Edits to a minibinder against a putative endodeoxyribonuclease

The target, a putative endodeoxyribonuclease: MTHEVRLIVYGEPASKANSRKIVKFGNRPASIKSDKARAFEASVKQQVKALPRLMTEKLVVFIRIFYASERPDLDESIILDALQGLVYANDRQVREKHVYHDIDRKNPRFEIVVRPLVKGLI

The starting minibinder, 67 residues long: EASLPDALAAHGATAFILYVSDVDDPPVLEAFVFPSPKKPSKELRRLLRRAEAEYRRLYEELERREQ

Modelled complex:
Amino acid sequence: MTHEVRLIVYGEPASKANSRKIVKFGNRPASIKSDKARAFEASVKQQVKALPRLMTEKLVVFIRIFYASERPDLDESIILDALQGLVYANDRQVREKHVYHDIDRKNPRFEIVVRPLVKGLI
Amino acid sequence: EASLPDALAAHGATAFILYVSDVDDPPVLEAFVFPSPKKPSKELRRLLRRAEAEYRRLYEELERREQ
Repeated sequence: MTHEVRLIVYGEPASKANSRKIVKFGNRPASIKSDKARAFEASVKQQVKALPRLMTEKLVVFIRIFYASERPDLDESIILDALQGLVYANDRQVREKHVYHDIDRKNPRFEIVVRPLVKGLI
Repeated sequence: EASLPDALAAHGATAFILYVSDVDDPPVLEAFVFPSPKKPSKELRRLLRRAEAEYRRLYEELERREQ
């Protein structure tokens, strides 16, 4: 059983402003992942091997996102989506999120701690 | 002294993962640096050992609270 996972993955994550785009299927608009968001997910999956056994419990996450420059908003959802199949099967398992914005021009990245959710977190 | 993220980046790492294996008692911590360094510097090795020790302390504290 995996009790805690800590990851550091380099590369600037897509911000919320840059993670979606609007396209049309016929006359109906739809929101899909942007090219930047797709590239980020591919980069994470190339860099990180799946755990030997995915976490199956309800989860709490602690995320610090280091952008290369000031960004208008956080987008933790792209990070959680990228970790599906690597750390857990489905990001719906995540019931509690702690998300922090930071800047690191040298080393844009995200840092995350994933834990089973146990009777409120310490 | 460099932080662990700065040392990892200076060593050319693109990712780092640390997790607890439940195979043994006490559980074994496993840490991976990607790409795997052939000759990690003494500084990187020291920082990795410090990160593992810090993580082990946190893990042991969480185990006590669950008992």

The site centers on the target's N-terminal strand. The binder's first strand pairs with it, T14, F16 and L18 making backbone hydrogen bonds to target Y10, I8 and R6, respectively. At one end of this pairing, the binder's first helix meets target Y10, N107 and R109. At the other, its second helix rests against target H3 and E4. All structures and binding effects described here come from computation, not from experiment.

If the binder takes on Y59Q, its engagement with the target will likely be severely impaired. Y59, in the second helix, lies against target H3, and the glutamine variant cannot be placed on the target reliably. Glutamine can still form hydrogen bonds, so the loss of the aromatic ring may be the cause. The starting design remains the current lead.

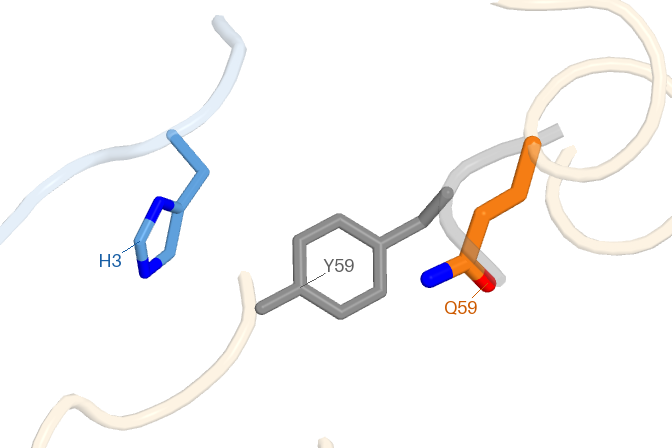
Y59Q is overlaid on the earlier pose near target H3, with the old side chain gray, the new one orange and the target blue. Dashes in these pictures mark polar contacts in a single prediction; some don't hold up in repeat predictions, and the text doesn't count them.

With D6R applied, binding is presumably reduced. D6, in the first helix, hydrogen-bonds to target N107 but sits near the like charge of target D104. Although arginine would remove that repulsion, the variant has no dependable bound arrangement, which suggests that the hydrogen bond matters more.

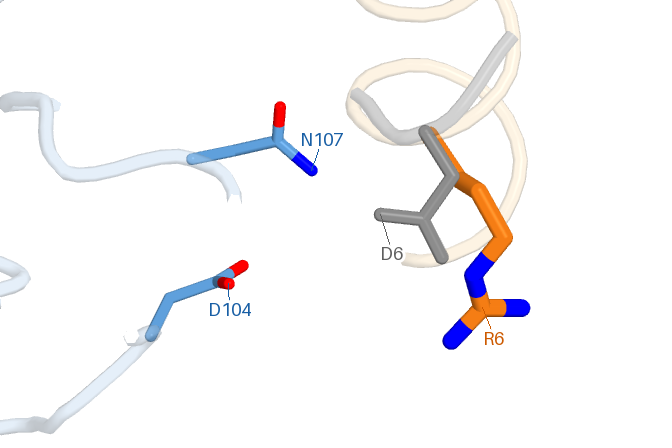
D6R is shown with target D104 and N107.

As a result of A2E, predicted affinity increases greatly. Neither alanine nor glutamate at this loop position keeps a contact with the target, so there is no direct explanation. Elsewhere, binder V20 gains backbone hydrogen bonds to target H3 and E4, and binder L18 settles against target R6. Binder L8 loses its packing with target Y10, as does binder Y19 with target L51 and P52. The longer strand pairing may outweigh these losses, and A2E becomes the current lead.

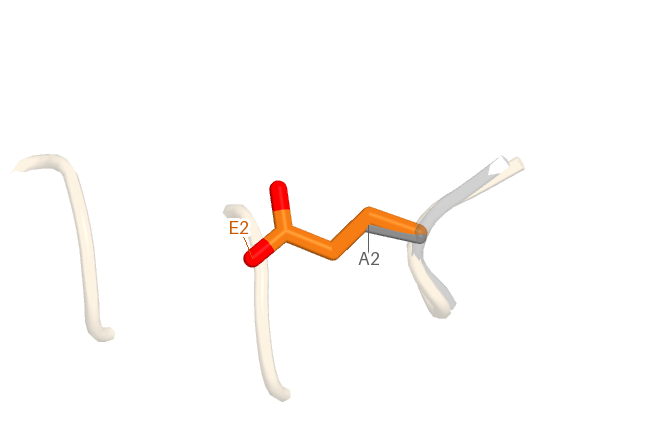
A2E is shown with no target residue near enough to draw.

If the binder takes on F16A, engagement will likely be impaired. F16, in the first strand, holds target I8 through both backbone and ring. Alanine instead contacts target V9 and Q47 as the binder shifts, and binder A15 pairs with target Y10. The ring appears to help keep the strands in register.

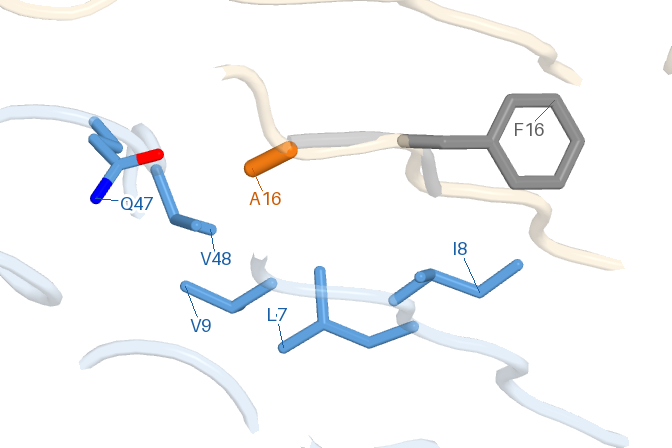
F16A is shown with target L7, I8, V9, Q47 and V48.

With E63S applied, binding is presumably maintained. Serine gives up the salt bridge from the second helix to target R115, while binder Y19 regains target L51. The bridge seems dispensable, perhaps because binder E66 also pairs with R115. The edit is not carried forward.

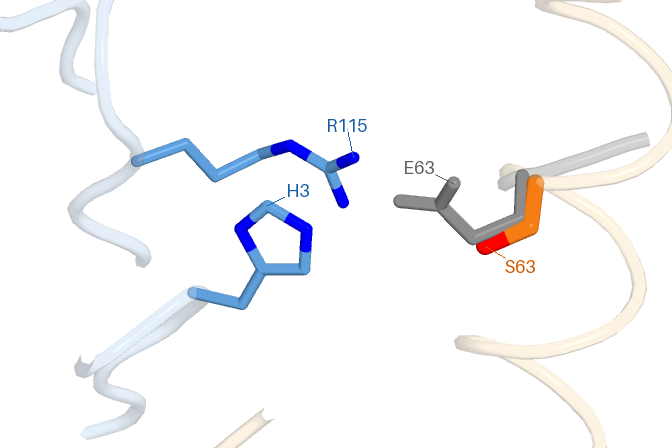
E63S is shown with target H3 and R115.

As a result of Y59V, computed affinity falls steeply. In the current lead the tyrosine only grazes target H3 and E4. Valine makes no lasting contact, the binder shifts, and packing is lost between binder T14 and target Q47 and between binder L18 and target R6. Together with Y59Q, this suggests that the ring helps position the binder.

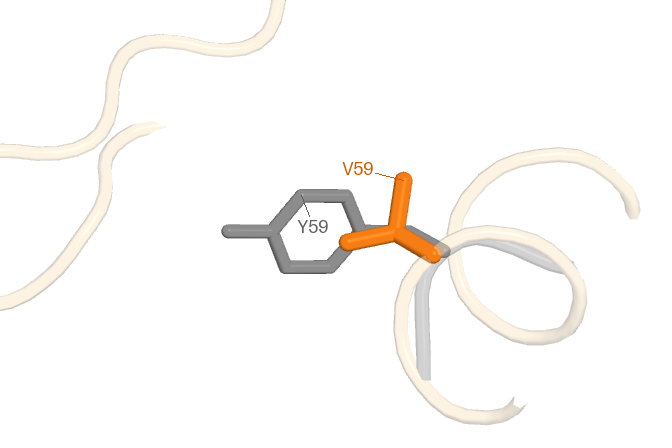
Y59V is shown with the old binder overlaid on the new pose and no target residue near enough to draw.

If the binder takes on F16T, engagement will likely be much weaker. Threonine generally suits strands, but it offers far less nonpolar surface than the ring that covers target I8, and no reliable complex emerges. The contacts do not explain why it fares worse than alanine.

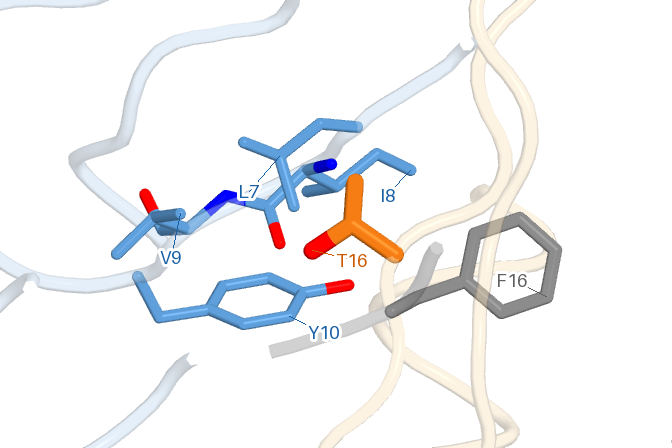
F16T is overlaid on the earlier pose with target L7, I8, V9 and Y10.

With T14L applied, binding is expected to drop sharply. Leucine keeps this strand position's backbone bond to target Y10 and still touches target Q47, but loses the hydrogen bond to Q47. Binder I17 also moves from target V5 to V48. A small polar side chain seems a better partner for the glutamine amide than a larger hydrocarbon.

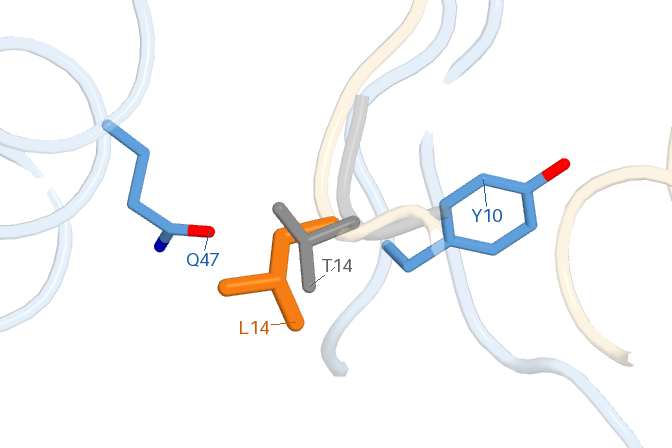
T14L is shown with target Y10 and Q47.

As a result of P5A, modelled affinity decreases greatly. P5 rests against target R109 and makes a backbone hydrogen bond to target Y10, whereas the alanine variant's placement is uncertain. Proline's rigid ring may both provide packing and shape the start of the first helix.

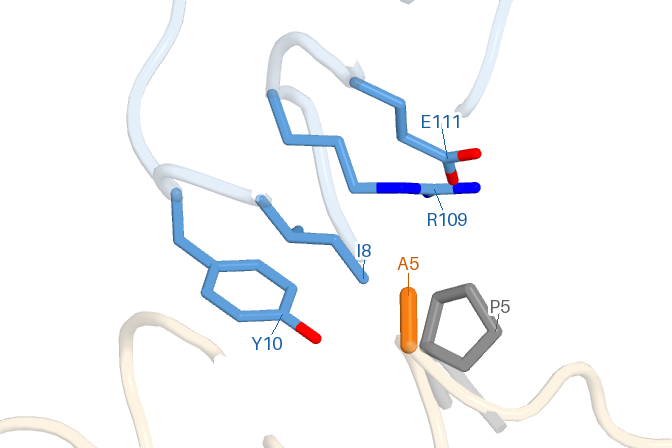
P5A is overlaid on the earlier pose with target I8, Y10, R109 and E111.

If the binder takes on D6V, engagement will likely be strongly impaired. Valine removes the like charge near target D104 but forfeits the bond to target N107 and finds no other partner. Binder E66 also loses its salt bridge to target R115, though binder Y19 regains target L51. As with D6R, the lost hydrogen bond is a plausible cause.

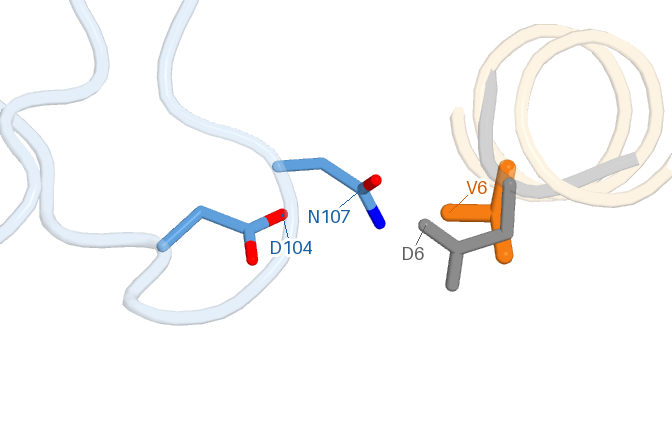
D6V is shown with target D104 and N107.

With L8I applied, binding is presumably much reduced. This first-helix leucine only brushes target I8 and Y10. Isoleucine sits more closely against Y10, while binder Y19 loses target V5. These contacts hardly explain so large a drop, although isoleucine's branching near the backbone may suit the helix less well.

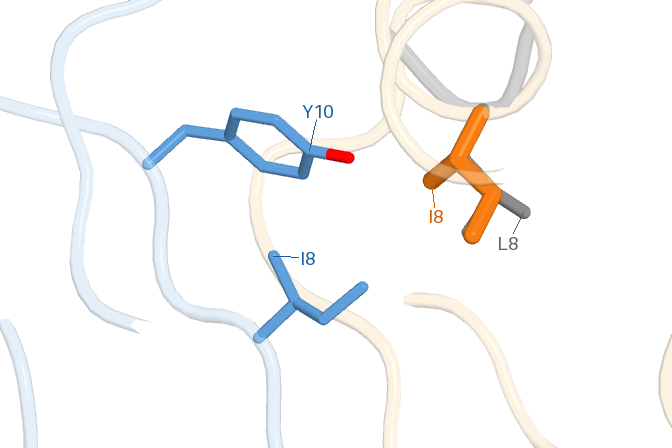
Binder edit L8I is shown with target I8 and Y10.

As a result of A9R, predicted affinity increases. In the current lead, this first-helix alanine touches only target Y10, while arginine reaches target N107 as well. Its long stem and polar tip plausibly suit an aromatic ring beside an amide. A2E+A9R becomes the current lead.

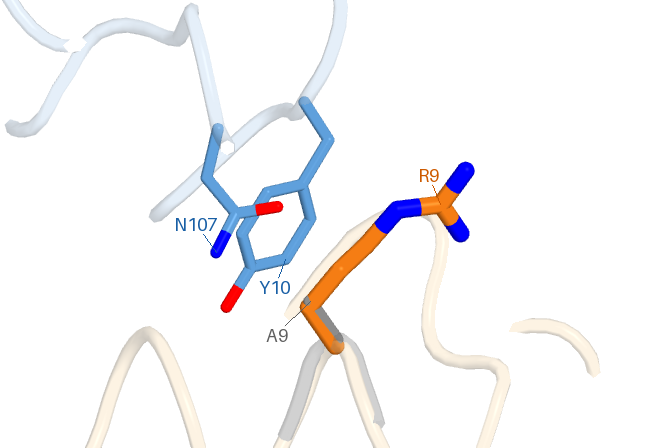
A9R is shown with target Y10 and N107.

If the binder takes on L18D, engagement will likely be badly impaired. L18 pairs with the backbone of target R6 and lies against that residue. Aspartate might seem a good partner for arginine, yet the variant finds no convincing bound position. Lost nonpolar surface and aspartate's low preference for strands are probable reasons.

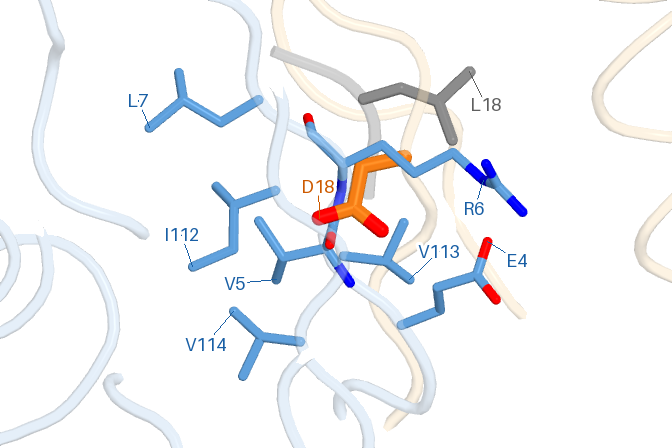
L18D is overlaid on the earlier pose with target E4 to L7 and I112 to V114.

With R9M applied, binding is presumably far weaker. Arginine contacts target Y10 and N107, but with methionine the complex cannot be modelled with confidence. Methionine is also long and flexible, so arginine's advantage probably depends on its charged, hydrogen-bonding tip.

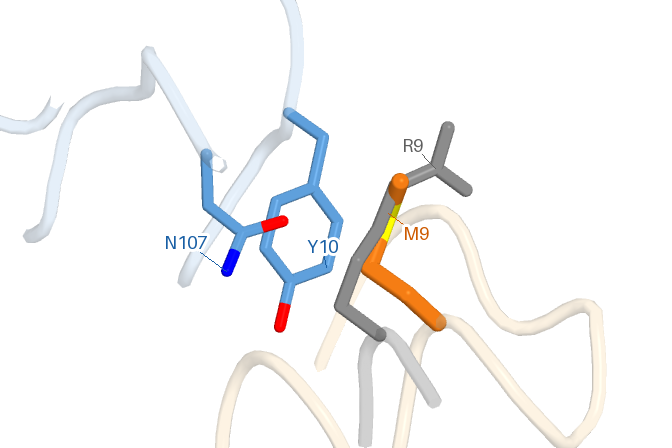
R9M is shown with target Y10 and N107.

As a result of F16W, computed affinity decreases sharply. Phenylalanine fits against target I8, while the tryptophan variant has no well-defined placement. The larger ring may crowd the paired strands. Since smaller residues also lose ground, the position appears selective for size and shape.

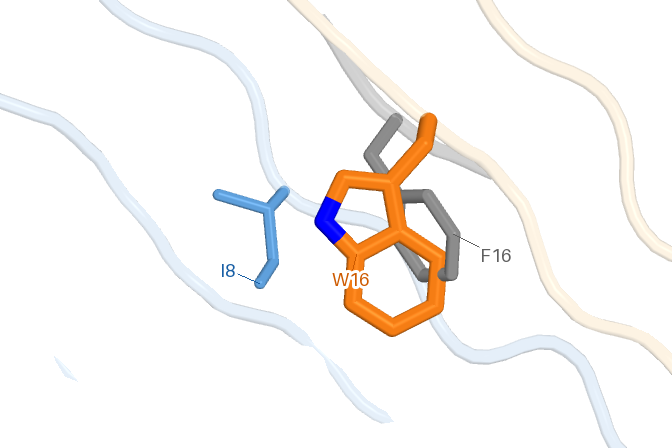
F16W is shown with target I8.

If the binder takes on L62Y, engagement will likely be preserved. Either side chain reaches from the second helix to lie against target R115, although with tyrosine binder E66 loses its salt bridge there. This edge of the interface seems tolerant, and the current lead is unchanged.

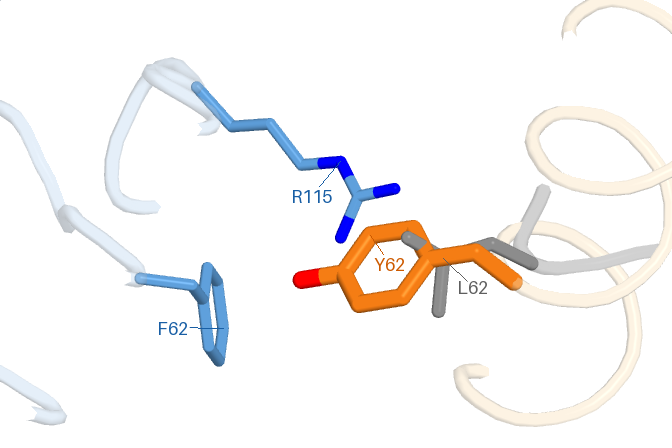
Binder edit L62Y is shown with target F62 and R115.

The best design of the series, predicted to bind far better than the start, is A2E+A9R: EESLPDALRAHGATAFILYVSDVDDPPVLEAFVFPSPKKPSKELRRLLRRAEAEYRRLYEELERREQ

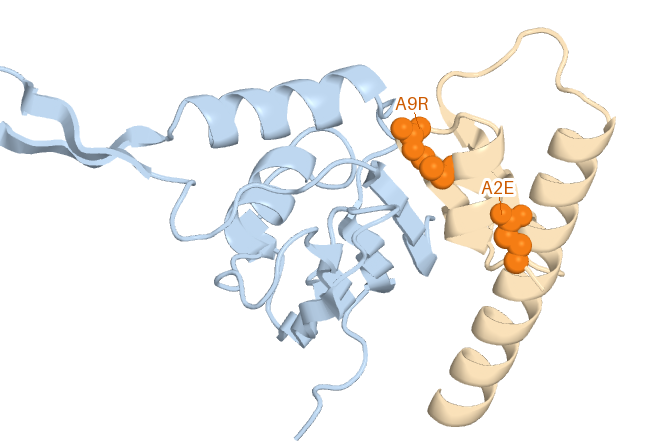
The final complex has the target in pale blue and the binder in pale orange, with the A2E and A9R side chains as orange spheres.

The predictions favor a binder whose strand, from T14 to V20, pairs with the target from Y10 back to H3, with binder D22 continuing to target M1. Along that strand they favor a small hydrogen-bonding threonine at 14 for target Q47, phenylalanine at 16 for target I8, and nonpolar leucine at 18 for target R6. In the first helix, the preferred residues are proline at 5, aspartate at 6 for target N107, leucine at 8, and arginine at 9 across target Y10 and N107. The second helix does best with tyrosine at 59 beside target H3 and E4. Glutamate at binder position 2 is strongly favored, apparently through an indirect effect, while positions 62 and 63 tolerate the edits tried near target R115.

The predictions disfavor shrinking or enlarging binder F16, removing the ring at 5 or 59, placing nonpolar residues at 6 or 14, and putting isoleucine at 8 or methionine at 9. They also weigh against trading an existing contact for an apparent charge match, as in D6R and L18D.